The target is a DUF1871 domain-containing protein from Staphylococcus massiliensis.

Target sequence: MNNNDLNIELYKLIANWNPMNFDDPTLGDAEVYEVMDQVHQLGEPDKIAHEIQNIYQFSFETTIPYERCKAIADQAVALKSSCKVN

Starting binder sequence: GPSKEEILNVLKKGKLKLFKAAQAGKLTDEMFIEILEKLKGLSPLIAEIIEEGIKEAKKGPMSPKAMIDVVSAAIFIIKKSN

In silico complex, binder last:
């Protein structure tokens, strides 16, 4: 999976997660892109999970339980690990 | 003037008001303009995008996503500033 395909799959993963349960999930696109940026910058799922909590706390004043954020972070790191290095 | 953190907090509160109104089915172009007018003087860095948002809303109608994206863009600009 190249970087363009990785970004498509990351967007799908995080947008479909839709933790705020928006009727229109694209209302949360800015937060999805912020999460994607953290996934690219960070290698450790625990750190990514905490940043996901921070992103949604800032935008929506909502604390998503850590274990939900960790599950998404683990899946995102798994997608990165499937990305071919060239 | 206000700090980067204070500006971001005011923008966040404005964005949250838009989300709550959209979820309730009550977000209108007029409500969006009213919120943007309160955000207009926060920083010269976002003045242009706020003013363009007001102009677009006056032409109407704007979608809730388009309205929220204006404030999200303002937040992004401030987050990337020094």
């Amino acid at each position: 999976m190249n970087n363009n395909d990785l970004n498509i799959e990351l967007y799908k993963l995080i947008a479909n997660w839709n933790p705020m349960n928006f009727d229109d999930p694209t209302l949360g696109d800015a937060e999805v892109y912020e999460v994607m940026d953290q996934v690219h910058q960070l290698g450790e799922p625990d750190k990514i999970a905490h940043e996901i909590q921070n992103i949604y706390q800032f935008s929506f004043e909502t604390t998503i339980p850590y274990e939900r954020c960790k599950a998404i972070a683990d899946q995102a790191v798994a997608l990165k690990s499937s990305c071919k290095v060239n | 003037g206000p700090s980067k953190e204070e500006i971001l907090n005011v923008l966040k509160k404005g964005k949250l008001k838009l989300f709550k109104a959209a979820q309730a089915g009550k977000l209108t172009d007029e409500m969006f303009i009213e919120i943007l007018e309160k955000l207009k003087g926060l920083s010269p860095l976002i003045a242009e995008i706020i003013e363009e948002g007001i102009k677009e809303a006056k032409k109407g109608p704007m979608s809730p996503k388009a309205m929220i994206d204006v404030v999200s863009a303002a937040i992004f600009i401030i987050k990337k500033s020094n």

All structures and changes in binding described here are computed, not measured.

## Candidate 1: K15S and L16Q

Binder K15 forms a salt bridge with target E31, and its neighbor L16 lies against target F60 and E61. Mutating them to serine and glutamine greatly weakens predicted binding. No reliable complex emerges, possibly because a charge pair and a hydrophobic contact are given up together.

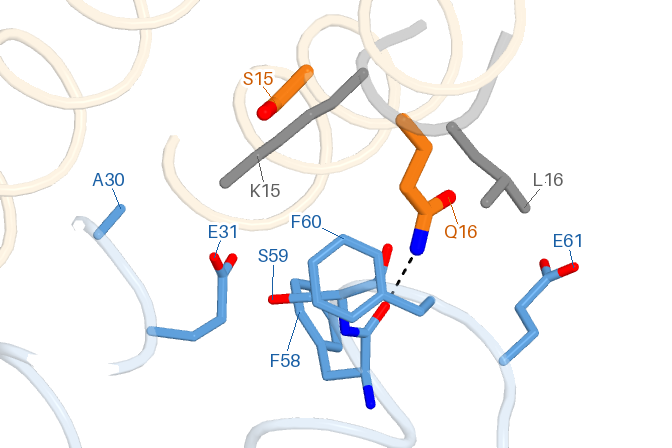
K15S and L16Q near target E31, F60 and E61, with old side chains in gray, new ones in orange and target residues in blue. The close-ups each come from a single predicted structure, whose polar contacts are dashed; the discussion ignores those that don't recur across predictions.

## Candidate 2: F19Y and Q23Y

On the binder's first helix, F19 nestles against target F22, L27 and F60, while Q23 grazes the target's N21–D23 loop. The short version for tyrosine at both: likely worse binding. Y19 keeps its packing and adds hydrogen bonds to target E31 and the L27 backbone, while Y23 stays peripheral. The contacts do not explain the loss.

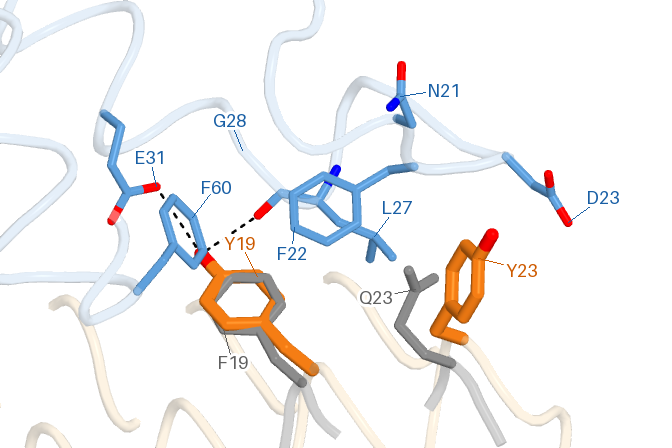
F19Y and Q23Y beside target N21, F22, L27, E31 and F60.

## Candidate 3: K15F and I75V

K15F removes the binder's charge opposite target E31, and I75V shortens a fourth-helix side chain resting on target F58. In the baseline, this pair appears strongly unfavorable to predicted binding. The binder cannot be placed with confidence. The missing positive charge is again a suspect, though reduced packing could contribute.

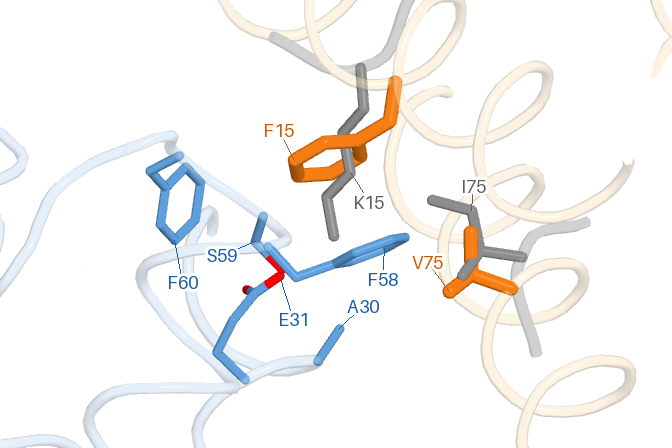
K15F and I75V near target E31 and F58.

## Candidate 4: K12R and K15R

Binder K12 touches target F58 and pairs with E61, while K15 pairs with target E31. In the computational screen, changing both to arginine is predicted to strengthen binding. The salt bridges persist, and R12 adds packing against target E61 and a hydrogen bond to the F58 backbone. Arginine's broad guanidinium group may suit these acidic partners better. Both mutations enter the baseline.

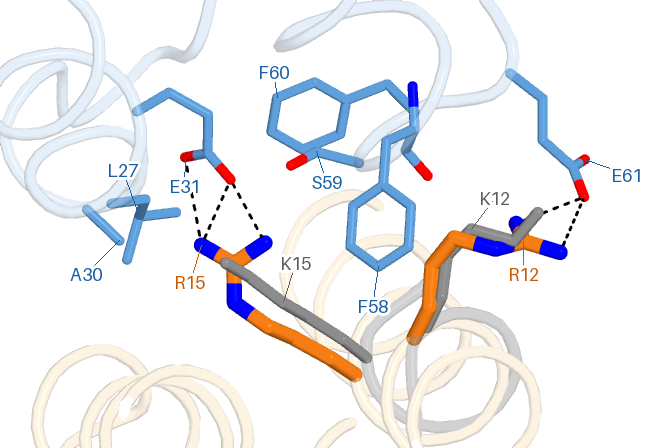
K12R and K15R with target E31, F58 and E61.

## Candidate 5: Q23V and K65Y

Binder Q23 only brushes target F22, whereas K65, on the fourth helix, lies against target T26 and forms a salt bridge with D29. The predicted outcome for Q23V with K65Y, relative to the baseline, is a large loss. The model finds no dependable pose. Tyrosine cannot replace the charge pair, a plausible cause that is not separated from Q23V.

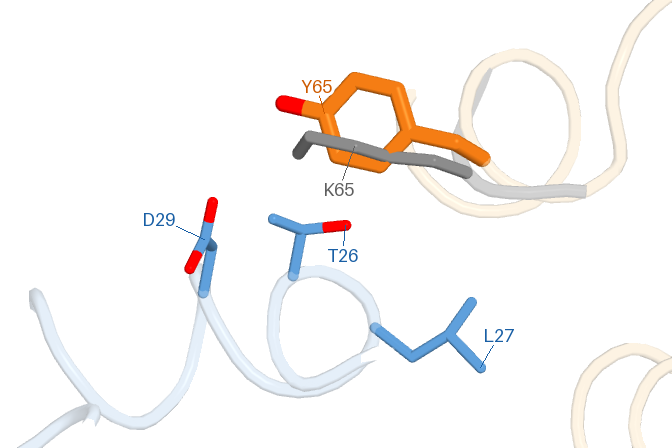
K65Y near target T26, L27 and D29.

## Candidate 6: R15K and Q23N

R15K restores the binder's original lysine opposite target E31, and Q23N shortens the side chain skimming target F22. Predicted binding deteriorates sharply versus the baseline. Both positions keep their contacts, but binder R12 loses its hydrogen bond to the target F58 backbone. So small a change hardly accounts for the size of the drop.

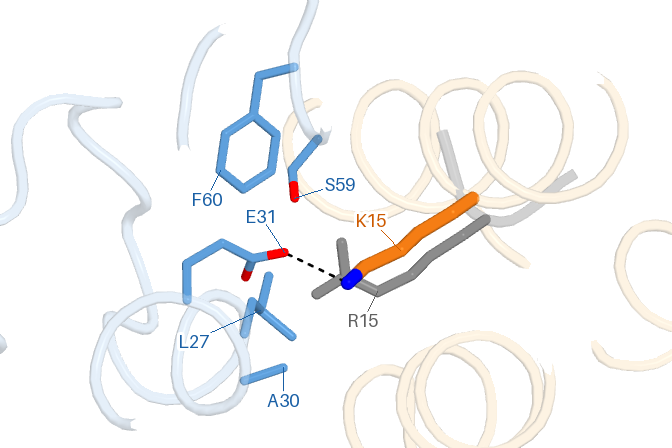
R15K near target A30, E31 and S59.

## Candidate 7: R15N and S72D

Binder R15 pairs with target E31, and S72 makes glancing contact with target A30. Substituting asparagine and aspartate, respectively, greatly weakens modelled binding. The binder adopts a different pose, with N15 near target N3, N4 and N7, and D72 hydrogen-bonded to the target N4 backbone. Removing a positive charge and adding a negative one probably makes the original acidic site less hospitable.

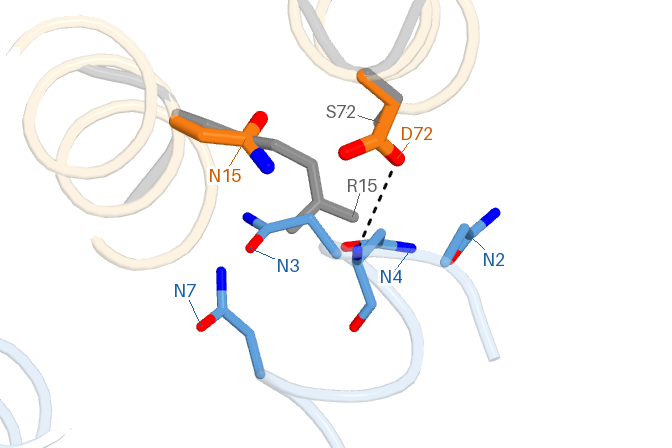
R15N and S72D near target N3, N4 and N7, with the old binder laid onto the new pose.

## Candidate 8: F19L and Q23L

Binder F19 sits against target F22, L27 and F60, with Q23 at the fringe of that F22 contact. For leucine at both positions, the verdict is likely worse binding. L19 retains the same partners and L23 now packs against target F22, so the contacts offer no clear reason.

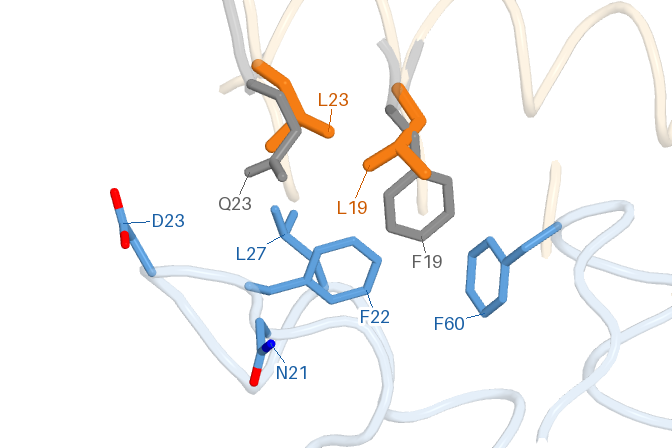
F19L and Q23L with target F22, L27 and F60.

## Candidate 9: F19L and I68V

F19L returns at the target's hydrophobic patch, now with I68V, which trims a binder side chain just reaching target L27. Placed in the baseline, the pair is predicted to favor binding. Both residues keep their partners, while the unmutated binder Q23 settles against target F22 and hydrogen-bonds to the backbone of N21 and D23. The smaller side chains may let it approach that loop, making bonds unavailable to the previous candidate's L23. Both mutations are carried forward.

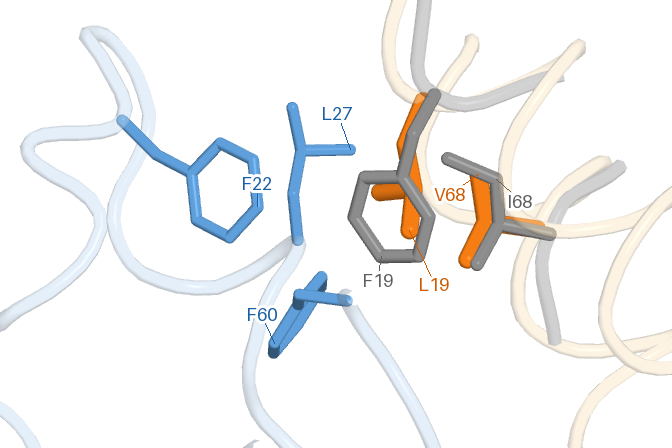
F19L and I68V with target F22, L27 and F60.

## Candidate 10: Q23L and K79H

Binder Q23 now hydrogen-bonds to the target's N21–D23 loop, including the D23 side chain, while K79 pairs with target E34 and touches F58. The screen predicts that Q23L with K79H weakens binding severely. No trustworthy pose results. Leucine cannot make those hydrogen bonds and histidine is shorter and mostly neutral, so either could be responsible.

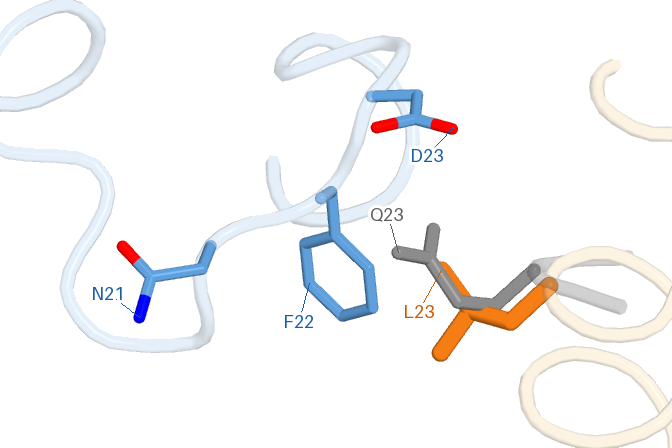
Q23L beside target N21, F22 and D23.

## Candidate 11: L16A and L19N

Binder L16 covers target F60 and E61, and L19 meets target F22, L27 and F60. Against the baseline, the computed result of L16A with L19N is a large loss. A16 merely grazes target S59, N19 no longer reaches target L27, and binder Q23 loses its bond to the target D23 side chain. This patch probably needs larger nonpolar side chains to cover it.

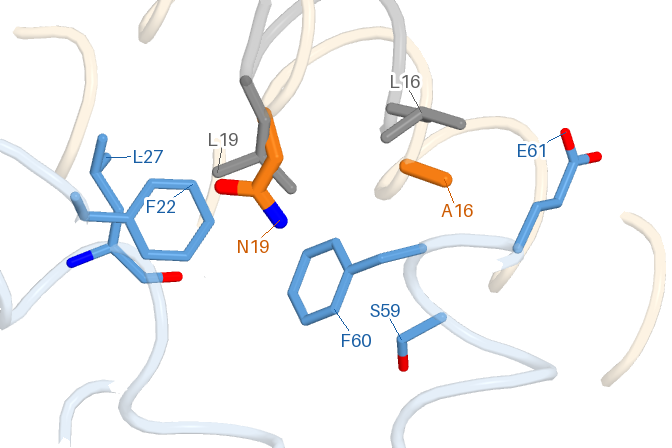
L16A and L19N near target F22, L27, S59 and F60.

## Candidate 12: A22D and Q23D

Binder A22 lightly touches target L27, next to Q23 and its hydrogen bonds to the target loop. With aspartate at both, predicted binding falls below the baseline. Binder D22 stays marginal, and binder D23 makes no lasting contact. Aspartate cannot donate glutamine's hydrogen bonds, and the target's own D23 may repel it.

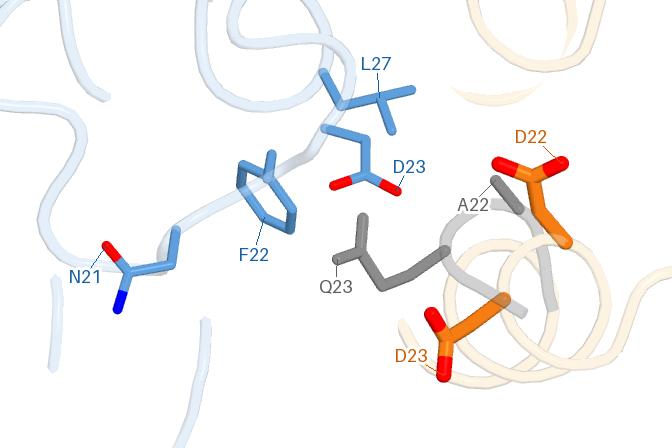
A22D and Q23D near target N21, F22, D23 and L27.

## Candidate 13: A22R and K65R

Binder A22 sits at the edge of target L27, and K65 engages target T26 and D29. Arginine at both positions greatly weakens predicted binding. R22 pairs with target D23 and leans on L27, while R65 keeps lysine's contacts and adds a hydrogen bond to target T26. However, binder L19 and Q23 both leave target F22, and Q23 loses its bond to the target N21 backbone. The new contacts seem to displace more valuable ones.

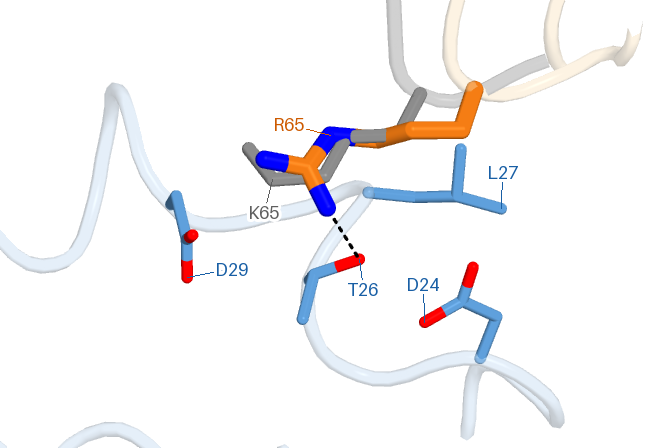
K65R with target T26 and D29.

## Candidate 14: R12Y and L19F

Binder R12 lies along target F58, S59 and E61, bonding to the F58 backbone and pairing with E61, while L19 occupies the hydrophobic patch. R12Y with L19F comes out as likely much worse binding. The predicted placement is unreliable. Since earlier baselines accommodate F19, suspicion falls on the bulky tyrosine.

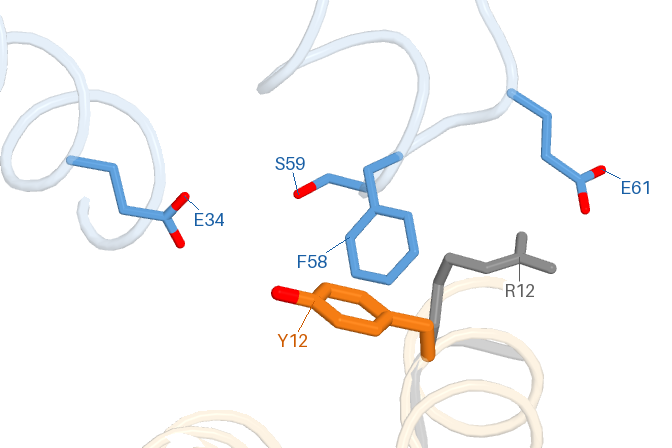
R12Y near target F58, S59 and E61.

## Candidate 15: R12K and L19F

These mutations restore the binder's starting residues opposite target F58 and E61 (position 12) and target F22, L27 and F60 (position 19). Together they appear inconsequential for predicted binding, and the baseline stands. K12 keeps the salt bridge but not the backbone bond. Binder Q23 loses its loop hydrogen bonds, while R15 gains one to target S59, perhaps compensating. With L19F shared, the previous candidate's loss points to R12Y.

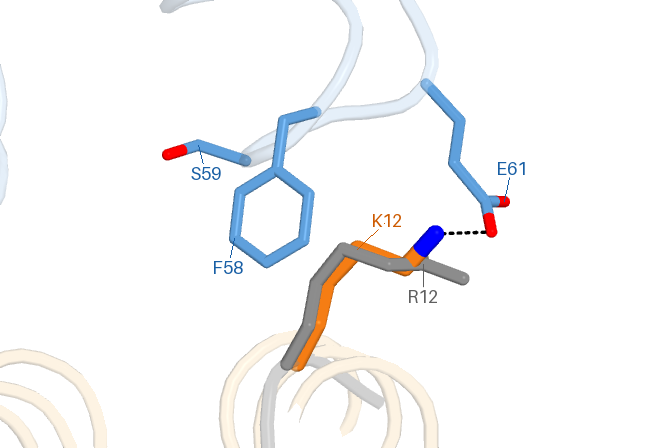
R12K with target F58, S59 and E61.

## Candidate 16: R12A and I54L

R12A removes the binder's long side chain from target F58, S59 and E61, while I54L alters a third-helix residue with no persistent target contact. The screen predicts stronger binding. A12 touches only target F58, and L54 remains away from the interface, so the contacts do not explain the gain. Binder K13 pairs with target E61, which may make a charge at position 12 dispensable. Both mutations are kept.

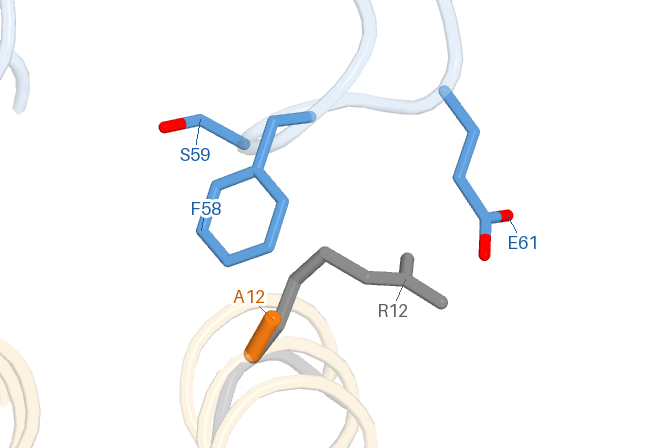
R12A with target F58, S59 and E61.

## The resulting design

Candidate 16 is the best overall, carrying K12A, K15R, F19L, I54L and I68V. Its interface is modelled with confidence, and its predicted binding is far better than the starting binder's.

Final binder sequence: GPSKEEILNVLAKGRLKLLKAAQAGKLTDEMFIEILEKLKGLSPLIAEIIEEGLKEAKKGPMSPKAMVDVVSAAIFIIKKSN

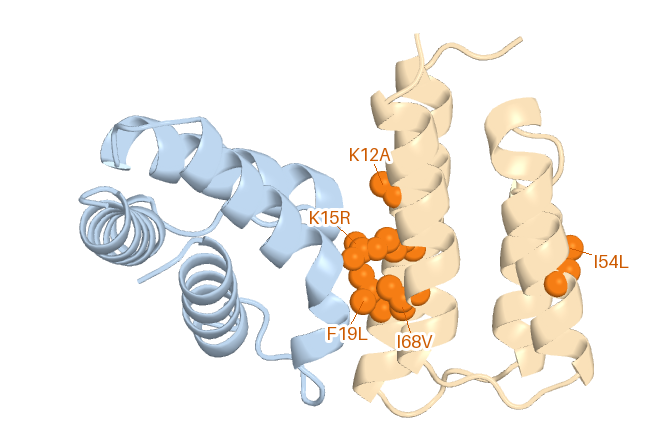
The whole final complex, with the target in pale blue, the binder in pale orange and side chains that differ from the start as orange spheres.

## What this target wants

The predictions favor a hydrophobic center on the binder's first helix: L8 and A12 against target F58, L16 against target F60, and L19 against target F22, L27 and F60. Position 19 also tolerates phenylalanine, and position 12 accepts lysine or arginine.

Around that center, they favor positive binder residues facing target acids: K13 for E61, R15 for E31, K65 for D29 and K79 for E34. Binder Q23 supplies hydrogen bonds to the target's N21–D23 loop, and every candidate replacing it fares worse. V68 and L54 belong to favorable pairs, but their individual contributions are unknown.

The predictions argue against tyrosine at binder position 12, uncharged residues at 15, 65 or 79, small or polar replacements for L16 and L19, and added acids at 22, 23 or 72. Extra contacts also deserve caution when they come at the expense of packing against target F22. Because mutations come in pairs, these single-position preferences remain inferences.